# Tuning a minibinder against an ACT domain protein, one swap at a time

The target is an ACT domain-containing protein from a Planctomycetales bacterium, or possibly one domain of it.

Target sequence: MKRNLILTFTCPDRPGIVEAVARQVNLFGGNWEESRSARLCGDFAGIARVTVAEETHQALIEALQRIDLPEFSIQVKSTNSLAPLIDGTSTFQLACSGADHEGIVTQIASYLSRCGANLLEMETSIEPAPTTGTPIFTMHCELSLPSGFPREELVARLRELETELDVDLTLDGSAV

Starting minibinder, 63 residues: RRLPVDFRGLSRRQRRQLMILRHDARILLRRGDEDPRDVLAETSRRARAIAGPDADVEAYLIN

Modelled complex:
């Protein structure tokens, strides 16, 4: 019987972080199934799902927790259960851009939470406009909503958020 | 003849750059300190460097 392990790890950015984790997974006969990682401001963070035989999974967990890298931190979650199946969800691509100010992420995320949306991925950045120097916020996220959530109501509320936040929003590539 | 910008064919970084250029142009046009034709010409030149020489970037930048 195989176990799923969810690895969540952080470290100051340096070569060999993923190699150190993947080496332990391989030494214990585990398989690296899926992962996401990012580097921000000199720090690295990753999340990975690995599978390993039940009889070796605890030894792998202990080995992962002993990885000797400066300021390395890892949390390991062990589970045999599949994620709950939410029947009939729909996936949407939401993009945002505009002059940066406080509250953009907060207000968009608050609305999405009230809709019951699940944020699957999100990427944000702030970059100065090349001529004016104005800091421009951009966001791209992938989200899921329960089946039957009306697209027209989502678009209508996103249009209200555009006015409130003074940003442009697009849903699946189309302006709201 | 130029083609509409195909955002699905651009990377996330390229799309972000185009969004930033659009806002830059809007701010310049709102200030009114420069000839609108010069603002759009220069912004279009930068946008085509991202989206390709045949892209109709002006439609995106104005709307």
């Amino acid at each position: 019987m195989k176990r799923n392990l969810i690895l969540t790890f952080t470290c100051p950015d340096r070569p060999g972080i993923v190699e150190a984790v993947a080496r332990q997974v391989n030494l214990f006969g585990g398989n690296w199934e899926e992962s996401r990682s990012a580097r921000l401001c000199g720090d690295f963070a990753g999340i990975a799902r690995v599978t390993v035989a039940e009889e070796t999974h605890q030894a792998l967990i202990e080995a992962l927790q002993r990885i000797d890298l400066p300021e390395f931190s890892i949390q390991v979650k062990s589970t045999n259960s599949l994620a709950p199946l939410i029947d009939g969800t729909s996936t949407f691509q939401l993009a945002c851009s505009g002059a940066d100010h406080e509250g953009i992420v907060t207000q968009i995320a608050s609305y999405l939470s009230r809709c019951g949306a699940n944020l699957l991925e999100m990427e944000t950045s702030i970059e100065p406009a090349p001529t004016t120097g104005t800091p421009i916020f951009t966001m791209h996220c992938e989200l899921s909503l329960p089946s039957g959530f009306p697209r027209e109501e989502l678009v209508a509320r996103l249009r209200e958020l555009e006015t409130e936040l003074d940003v442009d929003l697009t849903l699946d590539g189309s302006a709201v | 003849r130029r083609l509409p910008v195909d955002f699905r064919g651009l990377s996330r970084r390229q799309r972000r750059q185009l969004m930033i250029l659009r806002h830059d142009a809007r701010i310049l046009l709102r200030r009114g300190d420069e000839d609108p034709r010069d603002v759009l010409a220069e912004t279009s030149r930068r946008a085509r460097a991202i989206a390709g020489p045949d892209a109709d970037v002006e439609a995106y930048l104005i709307n």

The site is a stretch of the target's beta strands and a loop running from Pro130 to Thr132. The strands offer small or nonpolar residues such as Ser97, Gly98 and Ile136, along with the acidic Glu123, Glu127 and Asp168. The binder meets this surface mainly with its first helix.

Structures and outcomes here are all computed rather than measured, including whether binding rises, falls or holds. Each step makes one swap in the parent, the best design so far.

## 1. Arg8His

Arg8 sits in a binder loop and has no lasting contact with the target. Does Arg8His help or hurt?

Result: It hurts predicted binding badly, and the parent stays. The variant cannot be placed reliably on the target, a loss the contacts do not explain.

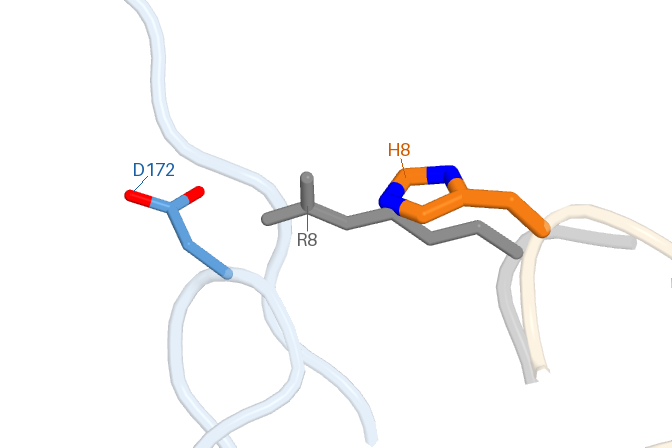
Arg8His laid onto the parent's pose near target Asp172, with the old side chain gray, the new one orange and the target's residues blue. These views use one predicted model apiece and draw its polar contacts as dashes; some don't hold up in repeat predictions, and the text doesn't count them.

## 2. Arg46Glu

From the binder's second helix, Arg46 hydrogen-bonds to target Thr131. Would Arg46Glu compromise the binder's hold?

Result: Yes, the predicted hold is far weaker, so Arg46 stays. No convincing bound arrangement emerges. Glutamate is shorter, oppositely charged and unable to donate that hydrogen bond, and any of these could matter.

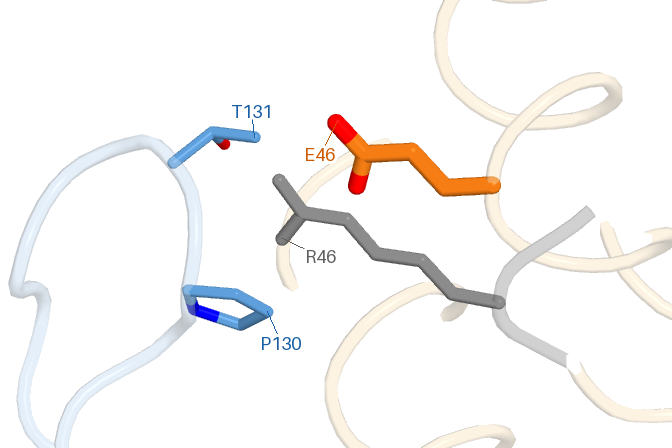
Arg46Glu with target Pro130 and Thr131.

## 3. Arg26His

Arg26, on the binder's first helix, forms a salt bridge with target Asp168. What is the net effect of Arg26His on binding?

Result: A large predicted loss, and the swap is dropped. The binder's position becomes uncertain. Histidine is shorter and mostly neutral, though this step cannot show whether the salt bridge is what matters.

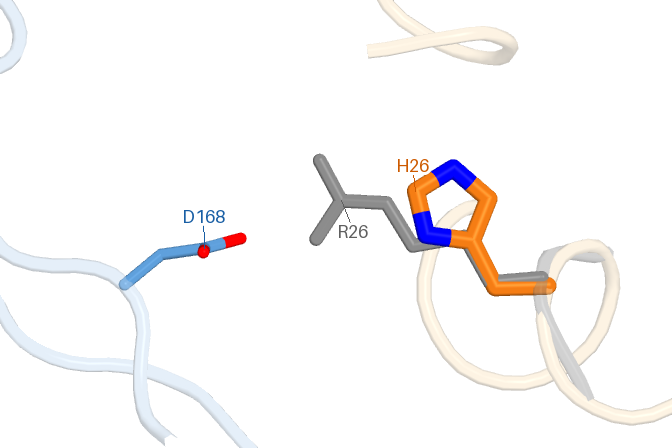
Arg26His laid onto the parent's pose, with target Asp168.

## 4. His23Gln

His23, also on the first helix, hydrogen-bonds to the side chain and backbone of target Ser97 and rests against Ser97, Gly98 and Ile136. Does His23Gln reduce affinity?

Result: Yes, predicted affinity drops sharply, and the parent stands. No dependable complex is found. Glutamate's neutral cousin can still form hydrogen bonds, but its flexible, polar side chain may cover this patch poorly.

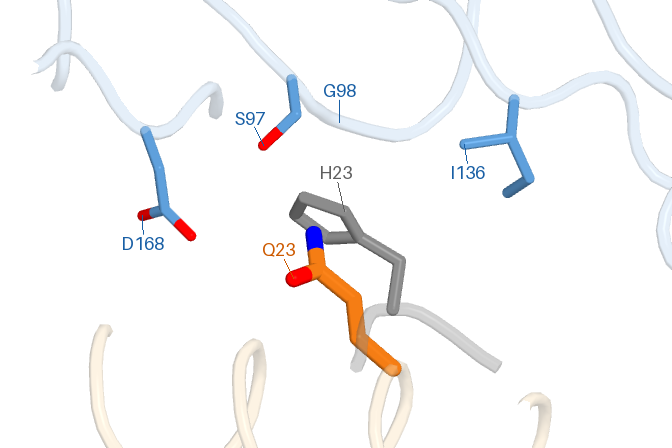
His23Gln with target Ser97, Gly98, Ile136 and Asp168.

## 5. Leu21Asn

Leu21, on the binder's first helix, leans against target Pro130. Does Leu21Asn help or hurt?

Result: It hurts predicted binding severely, so Leu21 stays. The variant has no clear place on the target. Asparagine is polar and a poorer helix former than leucine, so both the contact and the helix may suffer.

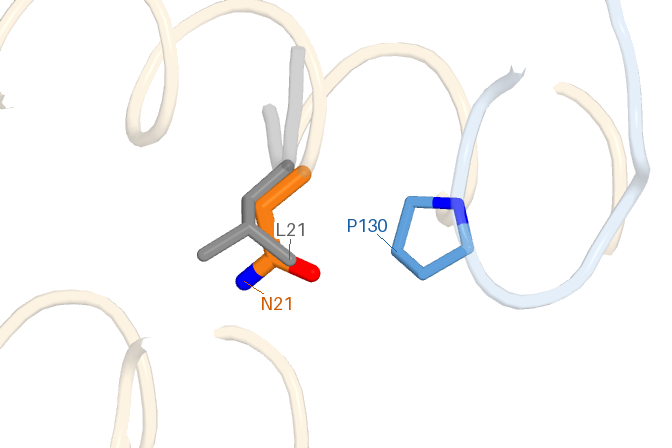
Leu21Asn laid onto the parent's pose, with target Pro130.

## 6. Asp24Thr

Asp24, on the first helix, nestles against target Ala129, Pro130 and Thr131, and hydrogen-bonds to the backbones and side chains of Thr131 and Thr132. Would Asp24Thr compromise the hold?

Result: Yes, the hold is predicted to weaken, and the swap is rejected. Thr24 makes no persistent contact, and the binder shifts. Its Asp6 and the backbone of Phe7 now hydrogen-bond to target Gln93, and Phe7 touches target Ala95. Binder Arg16, Met19 and Ile20 lose touch with target Thr138, Ser97 and Ala129, respectively. Threonine probably cannot replace a carboxylate that gathers the loop's hydrogen-bond donors.

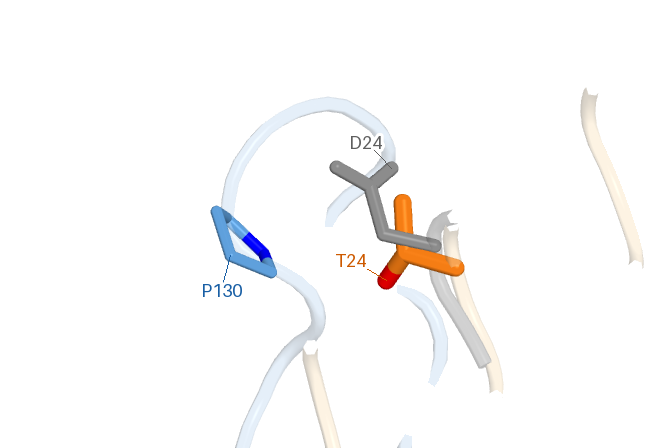
Asp24Thr with target Pro130, the parent laid onto the new pose.

## 7. Ile27Phe

A helical turn further along, binder Ile27 lies against target Thr132 and Thr134. What is the net effect of Ile27Phe?

Result: A net loss in predicted binding, so Ile27 stays. Phe27 reaches only Thr132, and the binder shifts, making the same trade as in step 6: new contacts at target Gln93 and Ala95 for lost ones along the first helix. The ring may be too bulky for the original fit.

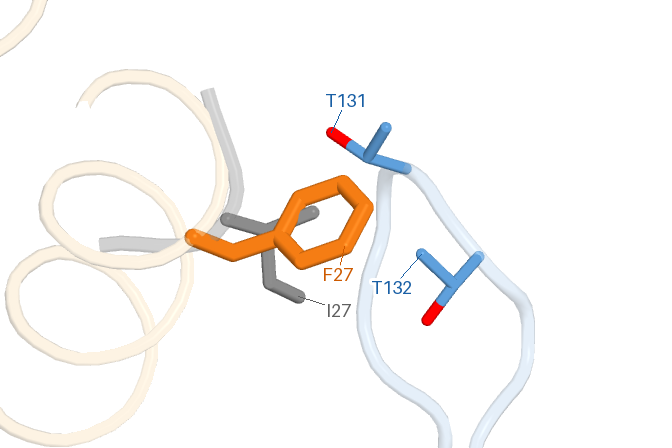
Ile27Phe with target Thr131 and Thr132, the parent laid onto the new pose.

## 8. His23Val

Binder His23 hydrogen-bonds to target Ser97 and covers the patch Ser97 forms with Gly98 and Ile136. Does His23Val reduce affinity?

Result: No, it raises predicted affinity, and this variant becomes the parent. Val23 covers the same patch without the hydrogen bonds. Elsewhere, binder Arg16 gains a salt bridge to target Glu123, Gln17 a hydrogen bond to target Glu127, and Met19 a contact with target Thr138. Taken with His23Gln, this suggests that compact nonpolar packing matters more here than hydrogen bonding, perhaps by letting the helix settle closer.

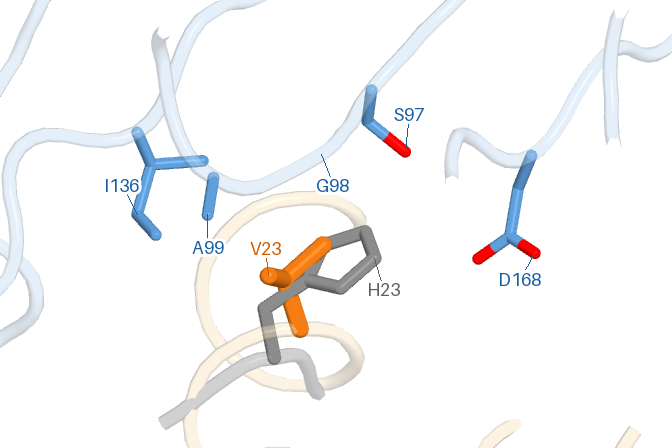
His23Val with target Ser97, Gly98, Ala99, Ile136 and Asp168.

## 9. Arg37Ala

Arg37, on the binder's second helix, does not consistently touch the target. Does Arg37Ala help or hurt?

Result: Neither. Predicted binding is about the same, and the parent is kept. Ala37 also stays out of the interface, which probably explains the tolerance.

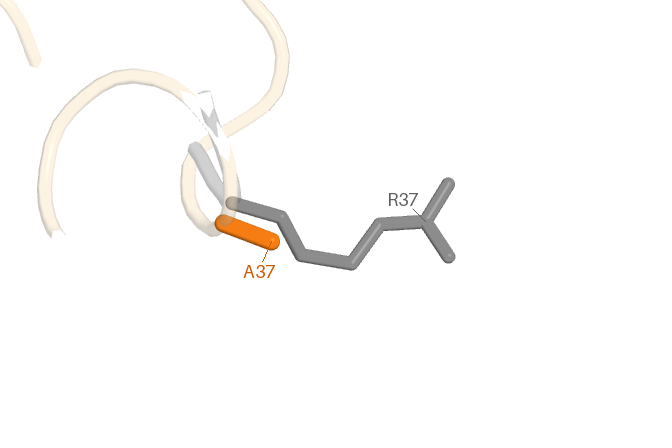
Arg37Ala, with no target residue near enough to draw.

## 10. Ile20Tyr

In the parent's first helix, Ile20 sits among target Glu127, Ala129, Ile136 and Thr138. Would Ile20Tyr compromise the hold?

Result: Yes, the modelled hold is far weaker, so Ile20 stays. The variant finds no reliable way to sit on the target. A space that suits isoleucine probably has no room for tyrosine's ring and hydroxyl.

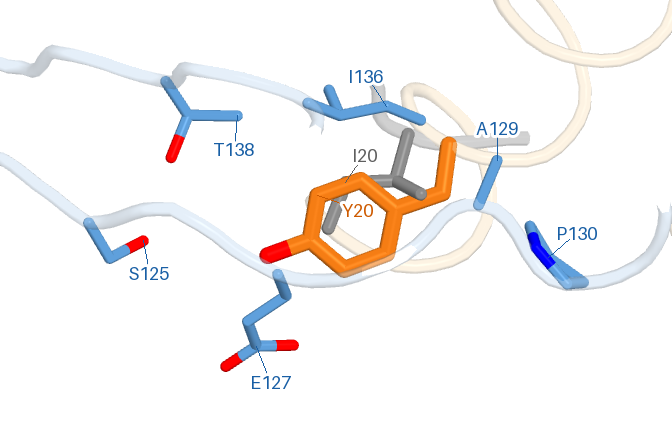
Ile20Tyr with target Ser125, Glu127, Ala129, Pro130, Ile136 and Thr138.

## 11. Ile27Tyr

Binder Ile27 still rests on target Thr132 and Thr134. What is the net effect of Ile27Tyr?

Result: A large predicted loss, and the swap is discarded. The bound arrangement is too uncertain to read contacts from. As with phenylalanine, an aromatic ring seems a poor match for these threonines.

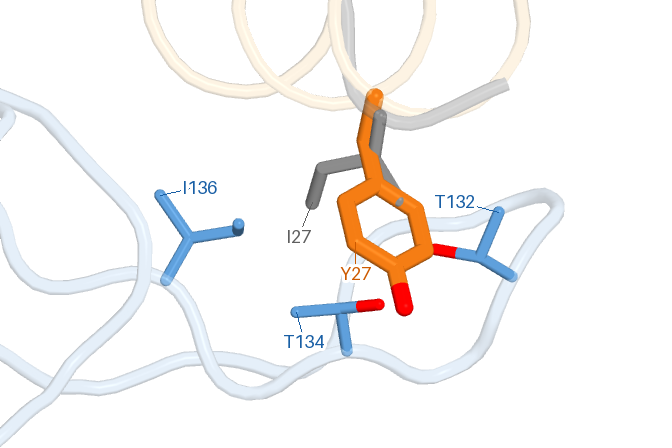
Ile27Tyr with target Thr132, Thr134 and Ile136.

## 12. Arg26Trp

Binder Arg26 still pairs with target Asp168. Does Arg26Trp reduce affinity?

Result: No, predicted affinity stays roughly as it is, and the parent is retained. Trp26 gives up the salt bridge and finds no stable contact in its place. That bridge therefore looks dispensable here, perhaps because binder Arg22 also pairs with Asp168. The contacts do not explain why histidine, tried in the earlier parent, fares so much worse.

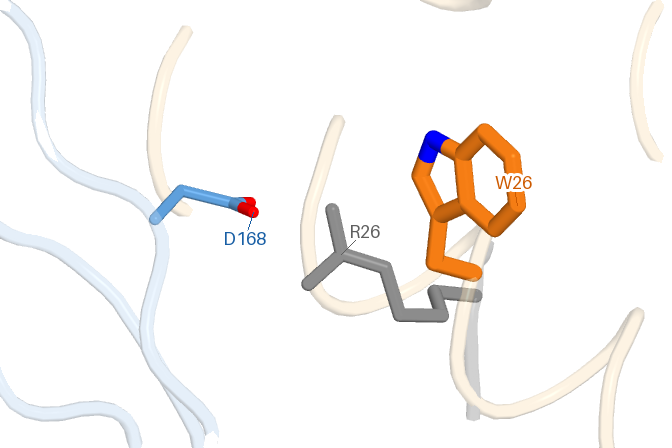
Arg26Trp with target Asp168.

## 13. Arg15Gln

Arg15 lies early in the binder's first helix, without a regular partner on the target. Does Arg15Gln help or hurt?

Result: It helps predicted binding, and the new parent carries both Gln15 and Val23. Gln15 hydrogen-bonds to target His140, which binder Arg12 and Met19 now touch too. Arg12 loses its salt bridge to target Glu123, and binder Leu21 its contact with target Pro130. The shorter, neutral amide probably suits His140 better than arginine does.

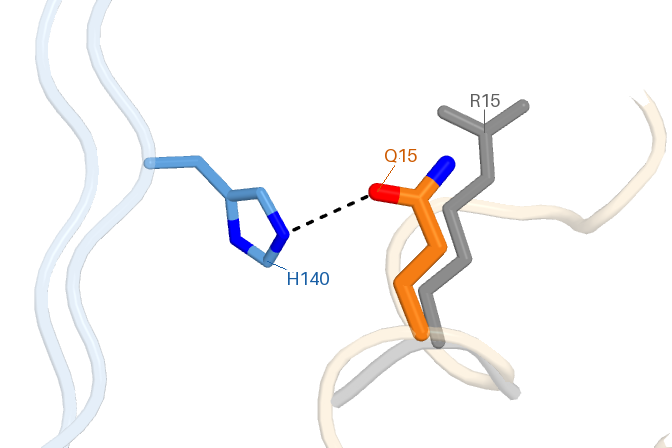
Arg15Gln with target His140.

## 14. Arg1Gly

Arg1, at the binder's N-terminus, makes no sustained target contact. Would Arg1Gly compromise the hold?

Result: Unlikely; the predicted hold is about the same, and the parent stays. Gly1 is likewise unengaged, as expected away from the site. Binder Arg12 and Leu21 regain their contacts with target Glu123 and Pro130, without evident benefit.

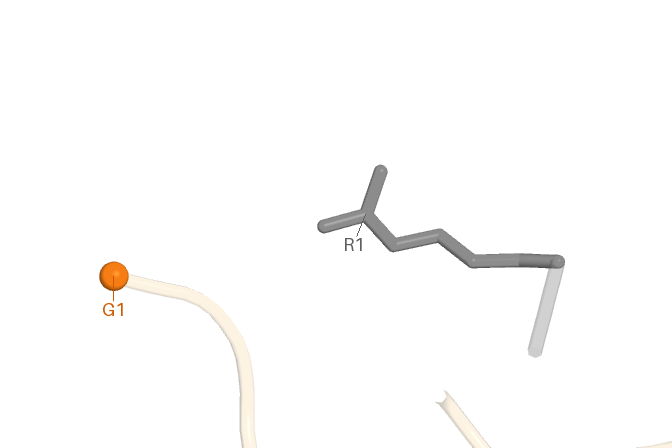
Arg1Gly with the parent laid onto the new pose and no target residue close enough to show.

## 15. Arg46Lys

Binder Arg46 still hydrogen-bonds to target Thr131. What is the net effect of Arg46Lys?

Result: Essentially none is predicted, so Arg46 is kept. Lys46 preserves the hydrogen bond, and binder Arg12 again pairs with target Glu123. Set beside Arg46Glu, this suggests that a long, positively charged donor is what counts here.

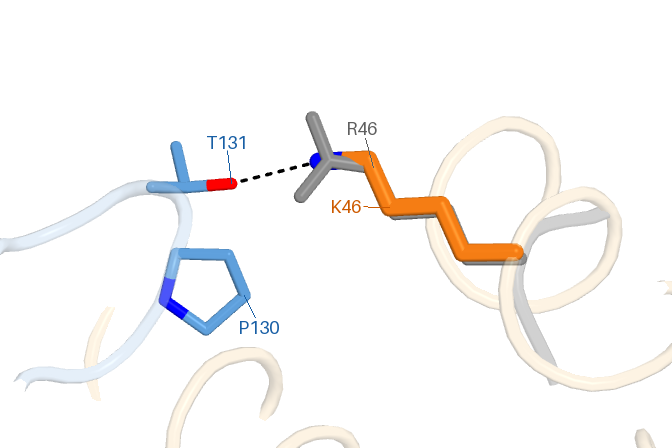
Arg46Lys with target Pro130 and Thr131.

## 16. Ile27His

In this parent too, Ile27 touches target Thr132 and Thr134. Does Ile27His reduce affinity?

Result: Yes, predicted affinity falls, and the parent stands. His27 touches target Ala99 and Thr134 but leaves Thr132. Binder Arg31 also loses Thr132, and Arg30 loses a salt bridge to target Asp166, although Arg12 regains target Glu123. Once again, a flat ring seems to fit less well than branched isoleucine.

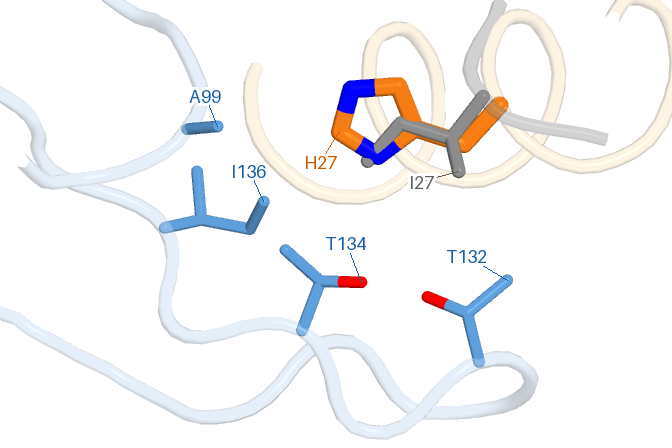
Ile27His with target Ala99, Thr132, Thr134 and Ile136.

## What this target wants from a binder

The best design comes from step 13 and carries His23Val and Arg15Gln. It is predicted to bind far better than the start, with a confidently modelled interface.

Final sequence: RRLPVDFRGLSRRQQRQLMILRVDARILLRRGDEDPRDVLAETSRRARAIAGPDADVEAYLIN

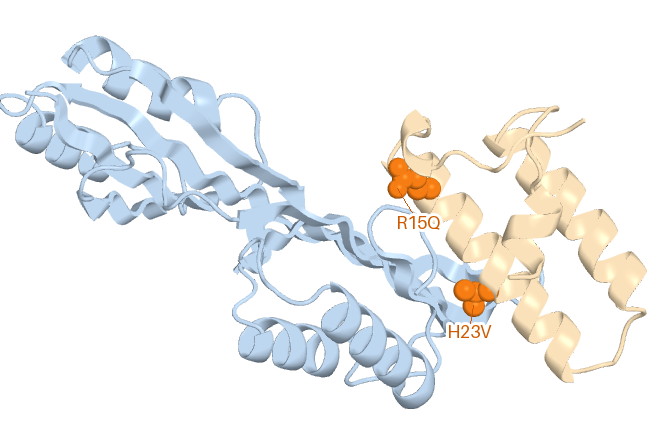
The final complex, with the target pale blue, the binder pale orange and the changed side chains, Gln15 and Val23, as orange spheres.

The predictions favor a helix that lays compact, branched, nonpolar side chains on the target: Ile20 by target Ala129 and Ile136, Val23 over Ser97 and Gly98, and Ile27 against Thr132 and Thr134. At the target's loop, they favor binder Asp24 accepting hydrogen bonds from Thr131 and Thr132, supported by arginine or lysine at binder position 46. Near the start of the helix, they favor a neutral Gln15 facing target His140. Binder arginines pair with the surrounding acids, though the bridges from Arg12 and Arg26 appear expendable.

On the binder, the predictions argue against rings at position 27, tyrosine at 20, glutamine at 23, asparagine in place of Leu21, threonine at 24 and glutamate at 46. They also disfavor histidine at 8 and 26, for reasons the contacts leave open.